The starting design is a nanobody that lies against the helices and an acidic loop of its target, a DUF6894 domain-containing protein from Belnapia.

Target sequence: MPRFYFHLRDDAGLVRDPEGSELPDLDAARAEALADARSLVAEWLRMGQVVDGRRFEIADEAGQVLAVIPLRDVLKLPEE

Starting nanobody: QVQLVESGGGLVQAGGSLRLSCAASGFTRFVLSTAWYRQAPGKEREWVAAIAIHDDDTRYADSVKGRFTISRDNAKNTVYLQMNSLKPEDTAVYYCNVKVLRPSGRLEHYWGQGTQVTVSA

Computed backbone of the complex, before any changes:
Amino acid sequence: MPRFYFHLRDDAGLVRDPEGSELPDLDAARAEALADARSLVAEWLRMGQVVDGRRFEIADEAGQVLAVIPLRDVLKLPEE
Amino acid sequence: QVQLVESGGGLVQAGGSLRLSCAASGFTRFVLSTAWYRQAPGKEREWVAAIAIHDDDTRYADSVKGRFTISRDNAKNTVYLQMNSLKPEDTAVYYCNVKVLRPSGRLEHYWGQGTQVTVSA
């Protein structure tokens, strides 16, 4: 089962996921990153922190970035 | 000190049910999600199910959809895996994995020691 790393990228650098997660494919990795992103954004809002431009980078064991999930993208706001 | 204890494994006949528990203690950090993995003898570990802490979003491997249900009880700091319609191919050691966010934004993974599930024909 392939291993995916969920690194958190911001303007200052990269916070690495040191272990990664074994998941069946990239679609499963995207779903996990979205779920993690929702949990993070929810906690940051509860603490009064800013949802800034940070993003998950889903990488393989070679360090190749396979997908990018901006944390802001999990916000659902009404259209005006 | 963080500890994860799985329980609820055992021997059951095909078609039977078991409920696994993953009890967490010593967590002072933010838990993002809990997942169940399993490993059969001579096979690679495989992902089974996951639950996100904030919206109770649940995800399942195709091999267990419709048979397994993941849930949690925040008051007990425990995640459950209800396994119904068990098959011999579900025989494995089941592990829980807890994903935690440190204040620095670093992700950490914690694993239990596993609980054996054996499904006889």

All structures and binding outcomes here are computed predictions, not measurements. Residues are numbered sequentially along each chain, not by an antibody scheme.

All three binding loops take part. Phe30 and Leu32 in CDR1, His54 and Arg59 in CDR2, and Lys99 and Leu101 in CDR3 line the target's helical stretch from Ala31 to Glu43. Further along CDR3, the binder reaches target Phe6, Val15, Asp17 and Glu19, while framework residues Tyr37, Arg45 and Trp47 meet the target loop from Glu22 to Pro24. Each step edits the best design so far, called the baseline.

## Step 1: Position 54

His54→Val replaces a ring resting on target Ser39 and Ala42. Following this edit, the complex shows essentially unchanged predicted binding, and the baseline stays. Valine keeps only the Ser39 contact, suggesting that touching Ala42 adds little.

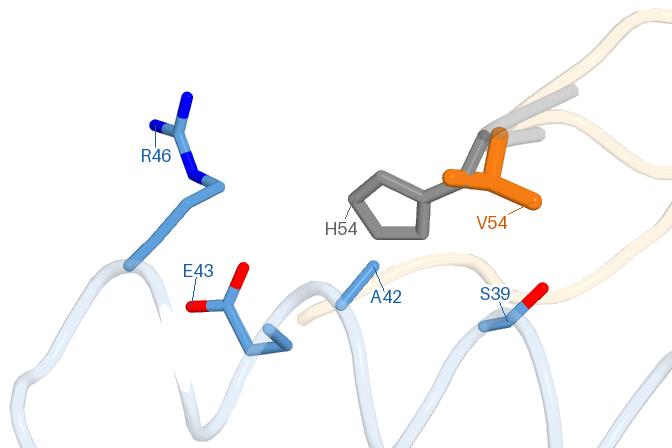
His54→Val near target Ser39 and Ala42, with the old side chain gray, the new one orange and target residues blue. Dashes in these pictures mark polar contacts in a single prediction; the description keeps to bonds found in a majority of the models.

## Step 2: Position 99

Lys99→Gly removes a side chain that forms salt bridges with target Glu32 and Asp36. This binder is predicted to underperform the baseline. It has no reliable placement, plausibly because the two acids lose their shared positive partner.

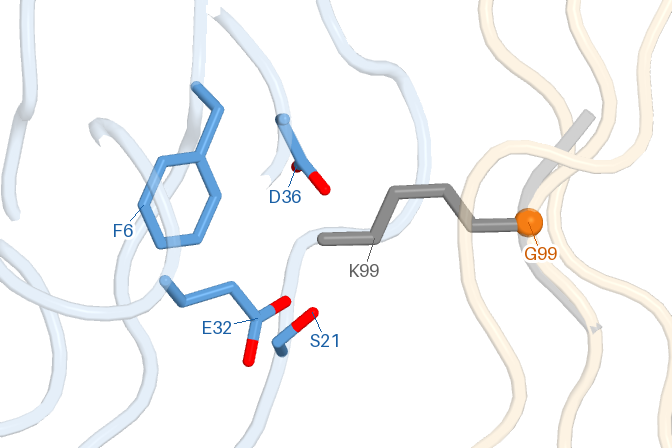
Lys99→Gly, overlaid on the baseline pose, near target Glu32 and Asp36.

## Step 3: CDR2 and CDR3

Arg59→His/Lys99→Asn/Ser104→Val/Gly105→Val replaces both salt-bridge partners of target Glu32 and two residues grazing target Val15. With these edits, predicted binding comes out far weaker than for the baseline. No dependable pose emerges. Lost positive charge is a likely contributor, though the edits cannot be separated.

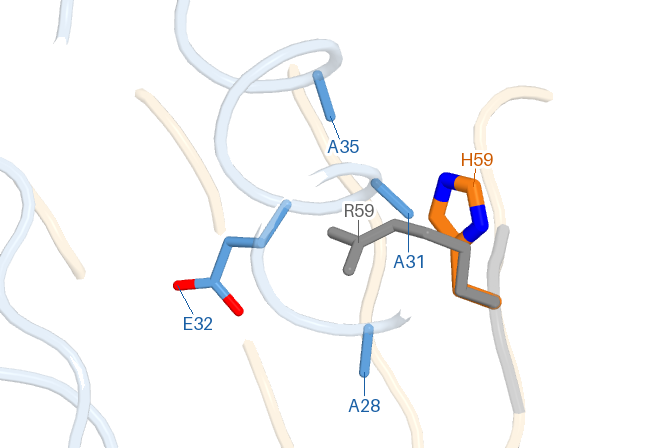
Arg59→His, overlaid on the baseline pose, near target Ala31 and Glu32.

## Step 4: Tyrosines and an asparagine

His54→Tyr/Asp55→Tyr/Asp57→Asn/Leu101→Tyr alters the histidine on target Ser39 and Ala42, two acids near target Arg38, and the leucine on target Leu40. The modelled complex shows severely impaired binding. Its geometry is uncertain, so crowding by the tyrosines is only a possibility.

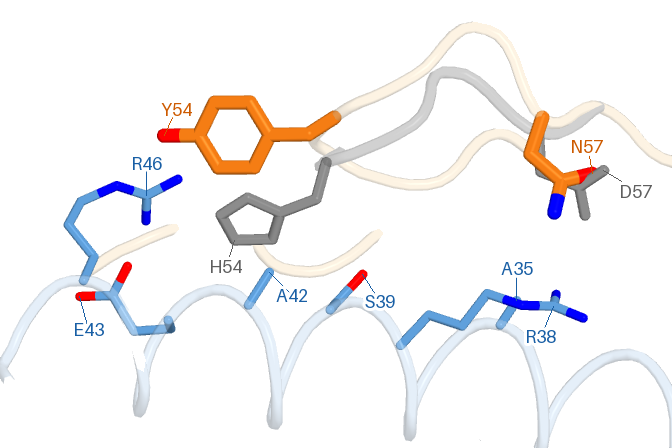
His54→Tyr/Asp57→Asn, overlaid on the baseline pose, near target Arg38, Ser39 and Ala42.

## Step 5: Positions 30 and 59

Phe30→Val/Arg59→Lys changes the ring on target Glu43 and the arginine on target Ala31 and Glu32. The binder is predicted to fall far short of the baseline and cannot be placed reliably. Lysine preserves the positive charge, so altered shape may matter instead.

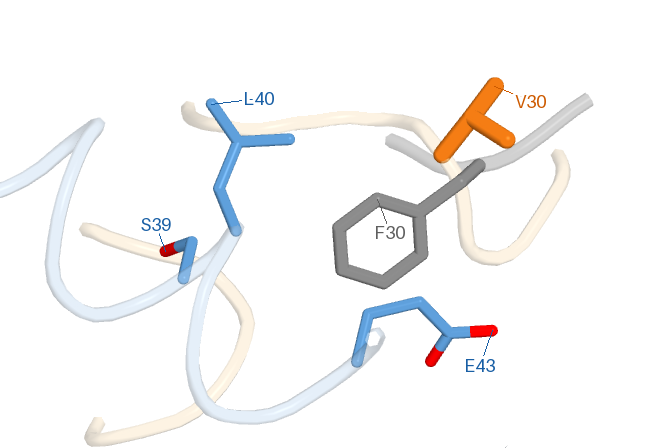
Phe30→Val, overlaid on the baseline pose, near target Leu40 and Glu43.

## Step 6: The same pair

Phe30→Lys/Arg59→Tyr puts a charge where the ring met target Glu43, and a ring where arginine paired with target Glu32. Computed binding comes out weaker than for the baseline. The pose is too uncertain to show why.

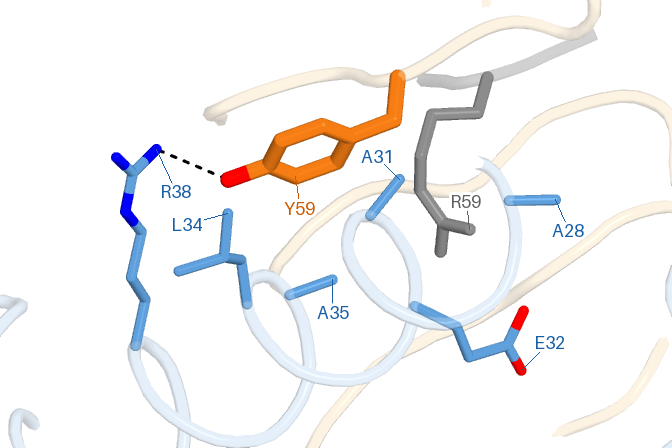
Arg59→Tyr near target Ala31, Glu32 and Ala35.

## Step 7: The CDR2 acids

Asp55→Glu/Asp57→Glu lengthens two acids that only brush target Arg38. Following these edits, predicted binding is about unchanged, and neither is kept. Glu55 lies against Arg38 and Glu57 forms a salt bridge with it, but binder Leu32 loses its hold on target Ser39 and Leu40, perhaps cancelling the gain.

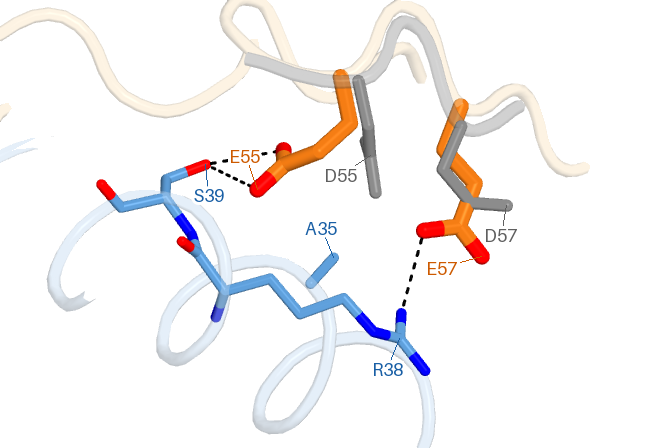
Asp55→Glu/Asp57→Glu near target Ala35 and Arg38.

## Step 8: Along the helical face

Phe30→Thr/Leu32→Arg/Arg59→Leu/Leu101→Ile changes residues whose target partners include Glu43, Asp36, Glu32 and Leu40, respectively. This binder roughly matches the baseline in predicted binding and is set aside. Arg32 forms salt bridges with target Glu32 and Asp36, and Ile101 reaches target Phe56. These gains may offset the near-total loss of contact at positions 30 and 59.

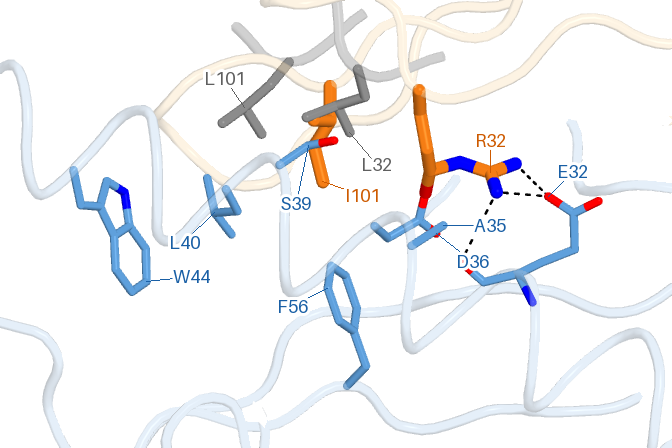
Leu32→Arg/Leu101→Ile near target Glu32, Asp36, Leu40 and Phe56.

## Step 9: Rings in CDR1

Phe30→His/Leu32→Tyr replaces the ring on target Glu43 and the leucine nestled among target Asp36, Ser39 and Leu40. Predicted binding comes out much weaker than for the baseline. Tyrosine may be too large for the leucine's niche, but no trustworthy pose confirms this.

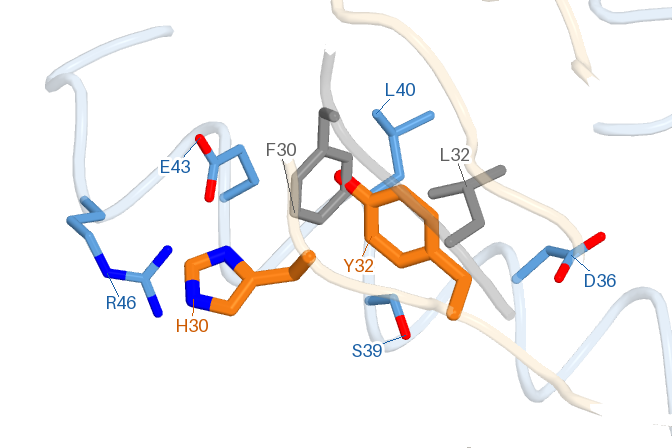
Phe30→His/Leu32→Tyr near target Asp36, Leu40 and Glu43.

## Step 10: Across the three loops

Leu32→Val/His54→Lys/Gly105→Phe/Leu107→Phe alters two residues on target Ser39, a glycine skimming target Leu8 and Val15, and a leucine on target Phe6 and Asp17. The modelled complex shows greatly impaired binding. With no settled pose, no single edit can be blamed.

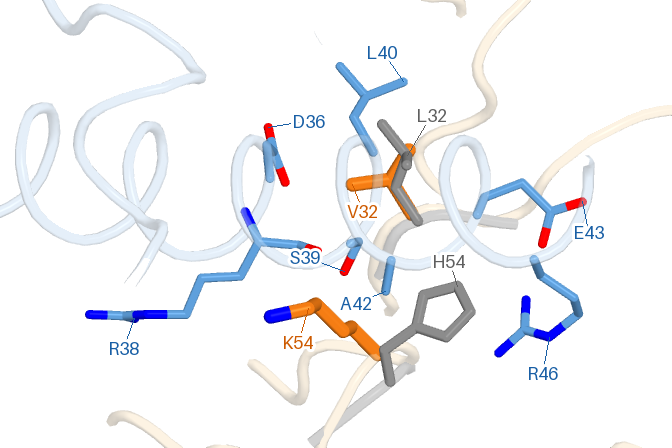
Leu32→Val/His54→Lys, overlaid on the baseline pose, near target Asp36, Ser39 and Ala42.

## Step 11: Position 106

Arg106→Thr shortens a side chain lying on target Val15. The binder is predicted to outbind the baseline, and the edit is carried forward. Thr106 rests on target Pro18, and neighbouring Leu107 gains a backbone-to-backbone hydrogen bond with target Arg16. Threonine's preference for an extended backbone may help align the chains.

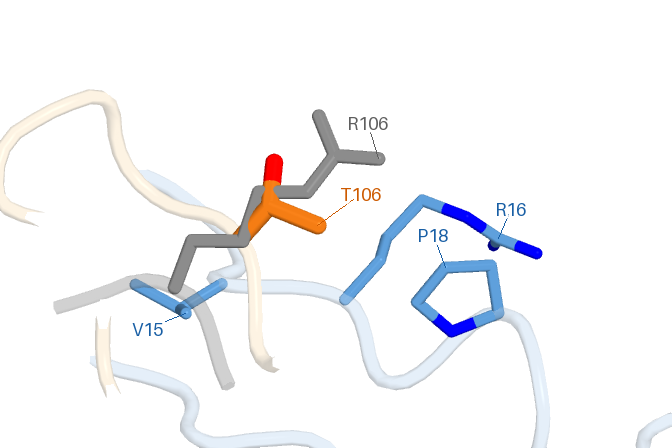
Arg106→Thr near target Val15, Arg16 and Pro18.

## Step 12: Alanine at 99

Lys99→Ala leaves a methyl group where lysine bridged target Glu32 and Asp36. Computed binding comes out far weaker than for the new baseline, with no reliable pose. Since alanine and glycine both fare poorly, the missing charged side chain is a likelier cause than glycine's flexibility.

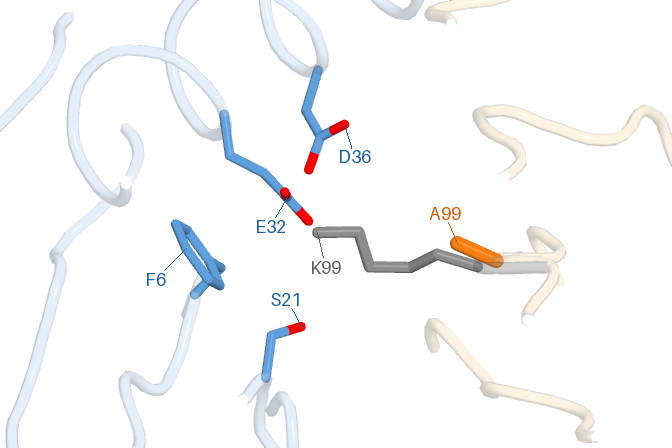
Lys99→Ala, overlaid on the baseline pose, near target Glu32 and Asp36.

## Step 13: Positions 33 and 106

Ser33→His/Thr106→Glu replaces a serine that scarcely reaches target Glu32 and Asp36, and the threonine on target Pro18. Following these edits, predicted binding is greatly improved, and both join the baseline. His33 lies against Glu32 and hydrogen-bonds to Asp36, although binder Arg59 loses its salt bridge. Glu106 only grazes the target, but nearby Leu107 and His109 gain contacts with target Arg16 and Gly20, so either edit could contribute.

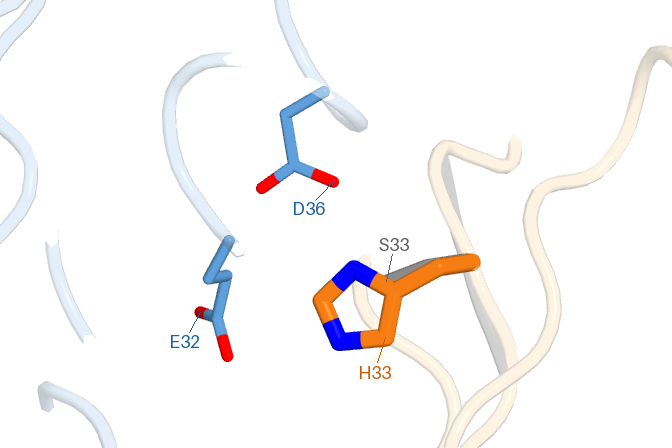
Ser33→His near target Glu32 and Asp36.

## Step 14: Position 30

Phe30→Leu replaces a ring now touching target Glu43 and Met47. The binder is predicted to roughly match the baseline, which stays. Leucine covers target Leu40 and Glu43, apparently an even exchange.

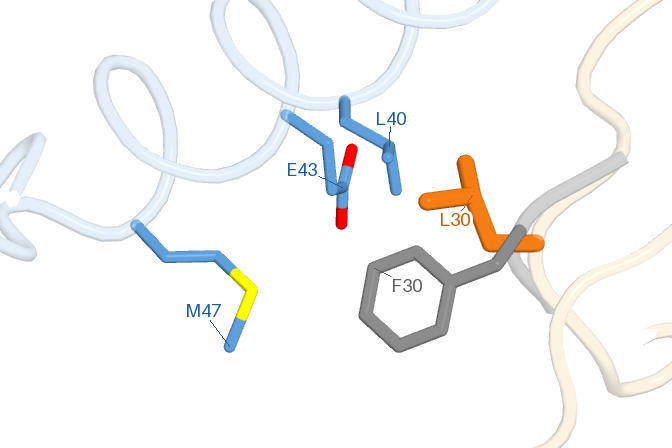
Phe30→Leu near target Leu40, Glu43 and Met47.

## Step 15: Position 32

Leu32→Arg, now alone, replaces a residue that touches target Asp36 and Leu40 and makes a backbone hydrogen bond to target Ser39. Predicted binding comes out far weaker than for the baseline. Unlike in step 8, arginine finds no lasting partner, perhaps because binder His33 now occupies the space beside the target's acids.

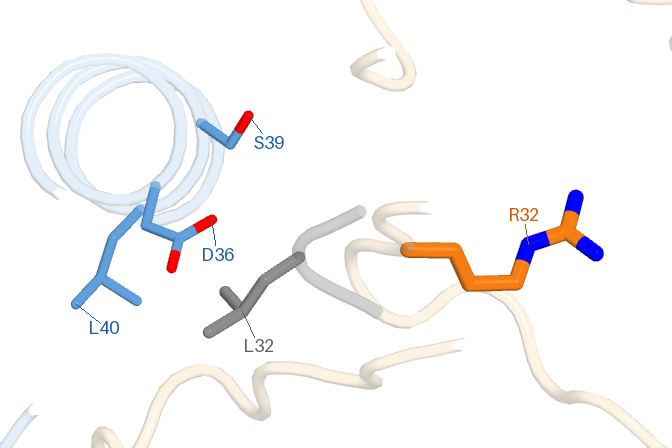
Leu32→Arg near target Asp36, Ser39 and Leu40.

## Step 16: Position 59 with CDR3

Arg59→Ile/Lys99→Arg/Leu101→Val/Gly105→Ala changes two partners of target Glu32, the leucine on target Leu40 and a glycine near target Val15. The modelled complex shows sharply impaired binding. Ile59 keeps its packing and Arg99 both salt bridges, while Val101 hardly reaches Leu40 and contacts with target Arg16 and Gly20 are lost. CDR3 may sit less snugly, though this hardly explains so large a drop.

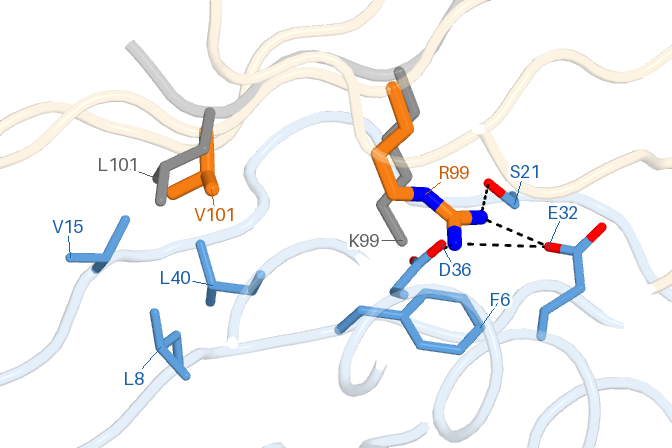
Lys99→Arg/Leu101→Val near target Phe6, Glu32, Asp36 and Leu40.

## Step 17: Positions 57 and 101

Asp57→Pro/Leu101→Gly removes an acid now paired with target Arg38 and the side chain on target Leu40. Predicted binding about matches the baseline, and neither edit is kept. Both positions largely disengage, but binder Asp56 settles against Arg38 and Leu32 against target Ser39, possibly compensating.

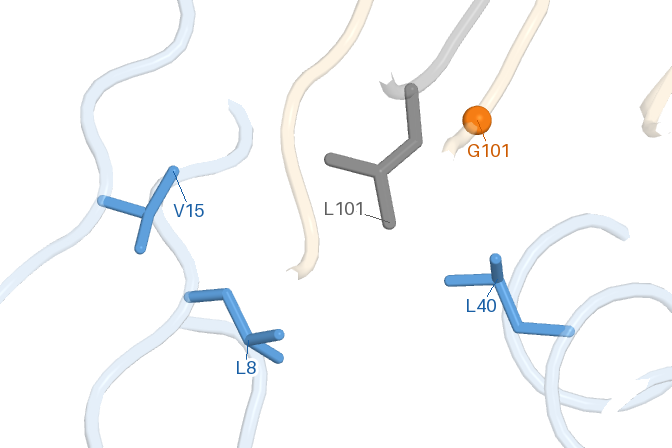
Leu101→Gly near target Leu8, Val15 and Leu40.

## Step 18: Phenylalanines and a leucine

Phe30→Leu/His54→Phe/Leu101→Phe/Leu107→Phe changes residues whose target partners include Glu43, Ser39, Leu40 and Asp17, respectively. With these edits, predicted binding comes out stronger than for the baseline, and all are kept. Phe101 and Phe107 both press on target Leu8, Val15 and Leu40, reaching target Trp44 and Phe56 respectively, while Phe54 adds contact with target Arg38. Fuller burial of the hydrophobic patch is a plausible reason. Leu30 was neutral alone, but no phenylalanine can be credited individually.

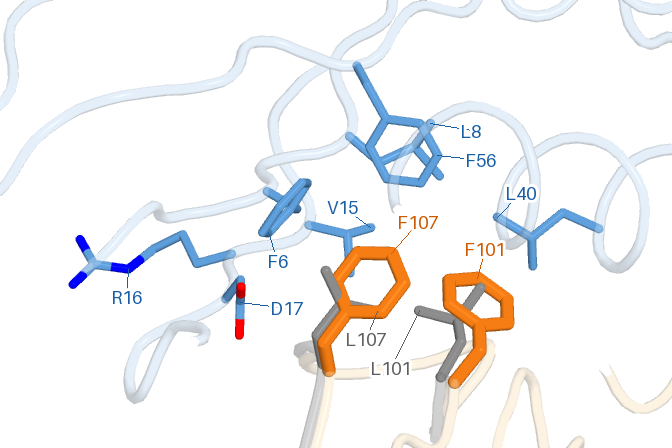
Leu101→Phe/Leu107→Phe near target Leu8, Val15, Leu40 and Phe56.

## The resulting design

The best design comes from step 18 and is predicted to bind far better than the start. It carries Phe30→Leu/Ser33→His/His54→Phe/Leu101→Phe/Arg106→Glu/Leu107→Phe.

Final sequence: QVQLVESGGGLVQAGGSLRLSCAASGFTRLVLHTAWYRQAPGKEREWVAAIAIFDDDTRYADSVKGRFTISRDNAKNTVYLQMNSLKPEDTAVYYCNVKVFRPSGEFEHYWGQGTQVTVSA

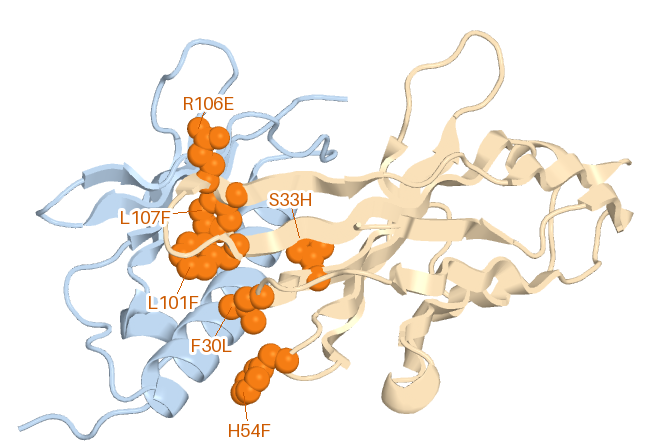
The final complex, with the target pale blue, the binder pale orange and side chains that differ from the start as orange spheres.

The predictions favor a binder that answers the target's acidic pair, Glu32 and Asp36, with lysine at 99 and a hydrogen-bonding histidine at 33, the latter tested only alongside Glu106. They also favor phenylalanines at 101 and 107, introduced together with Phe54, over the patch around target Leu8, Val15 and Leu40. Threonine or glutamate at 106 accompanies backbone pairing with target Arg16. Binder Tyr37, Arg45, His109 and Trp111 supply polar contacts to the acidic loop, although none was varied.

Binder positions 30, 54, 55 and 57 allow some variation, with hydrophobic residues suiting the first two and acids at the others pairing with target Arg38. The predictions argue against trimming Lys99, against replacing Leu32 with arginine beside His33, and against assuming that an edit tolerated among one set of neighbours will suit another.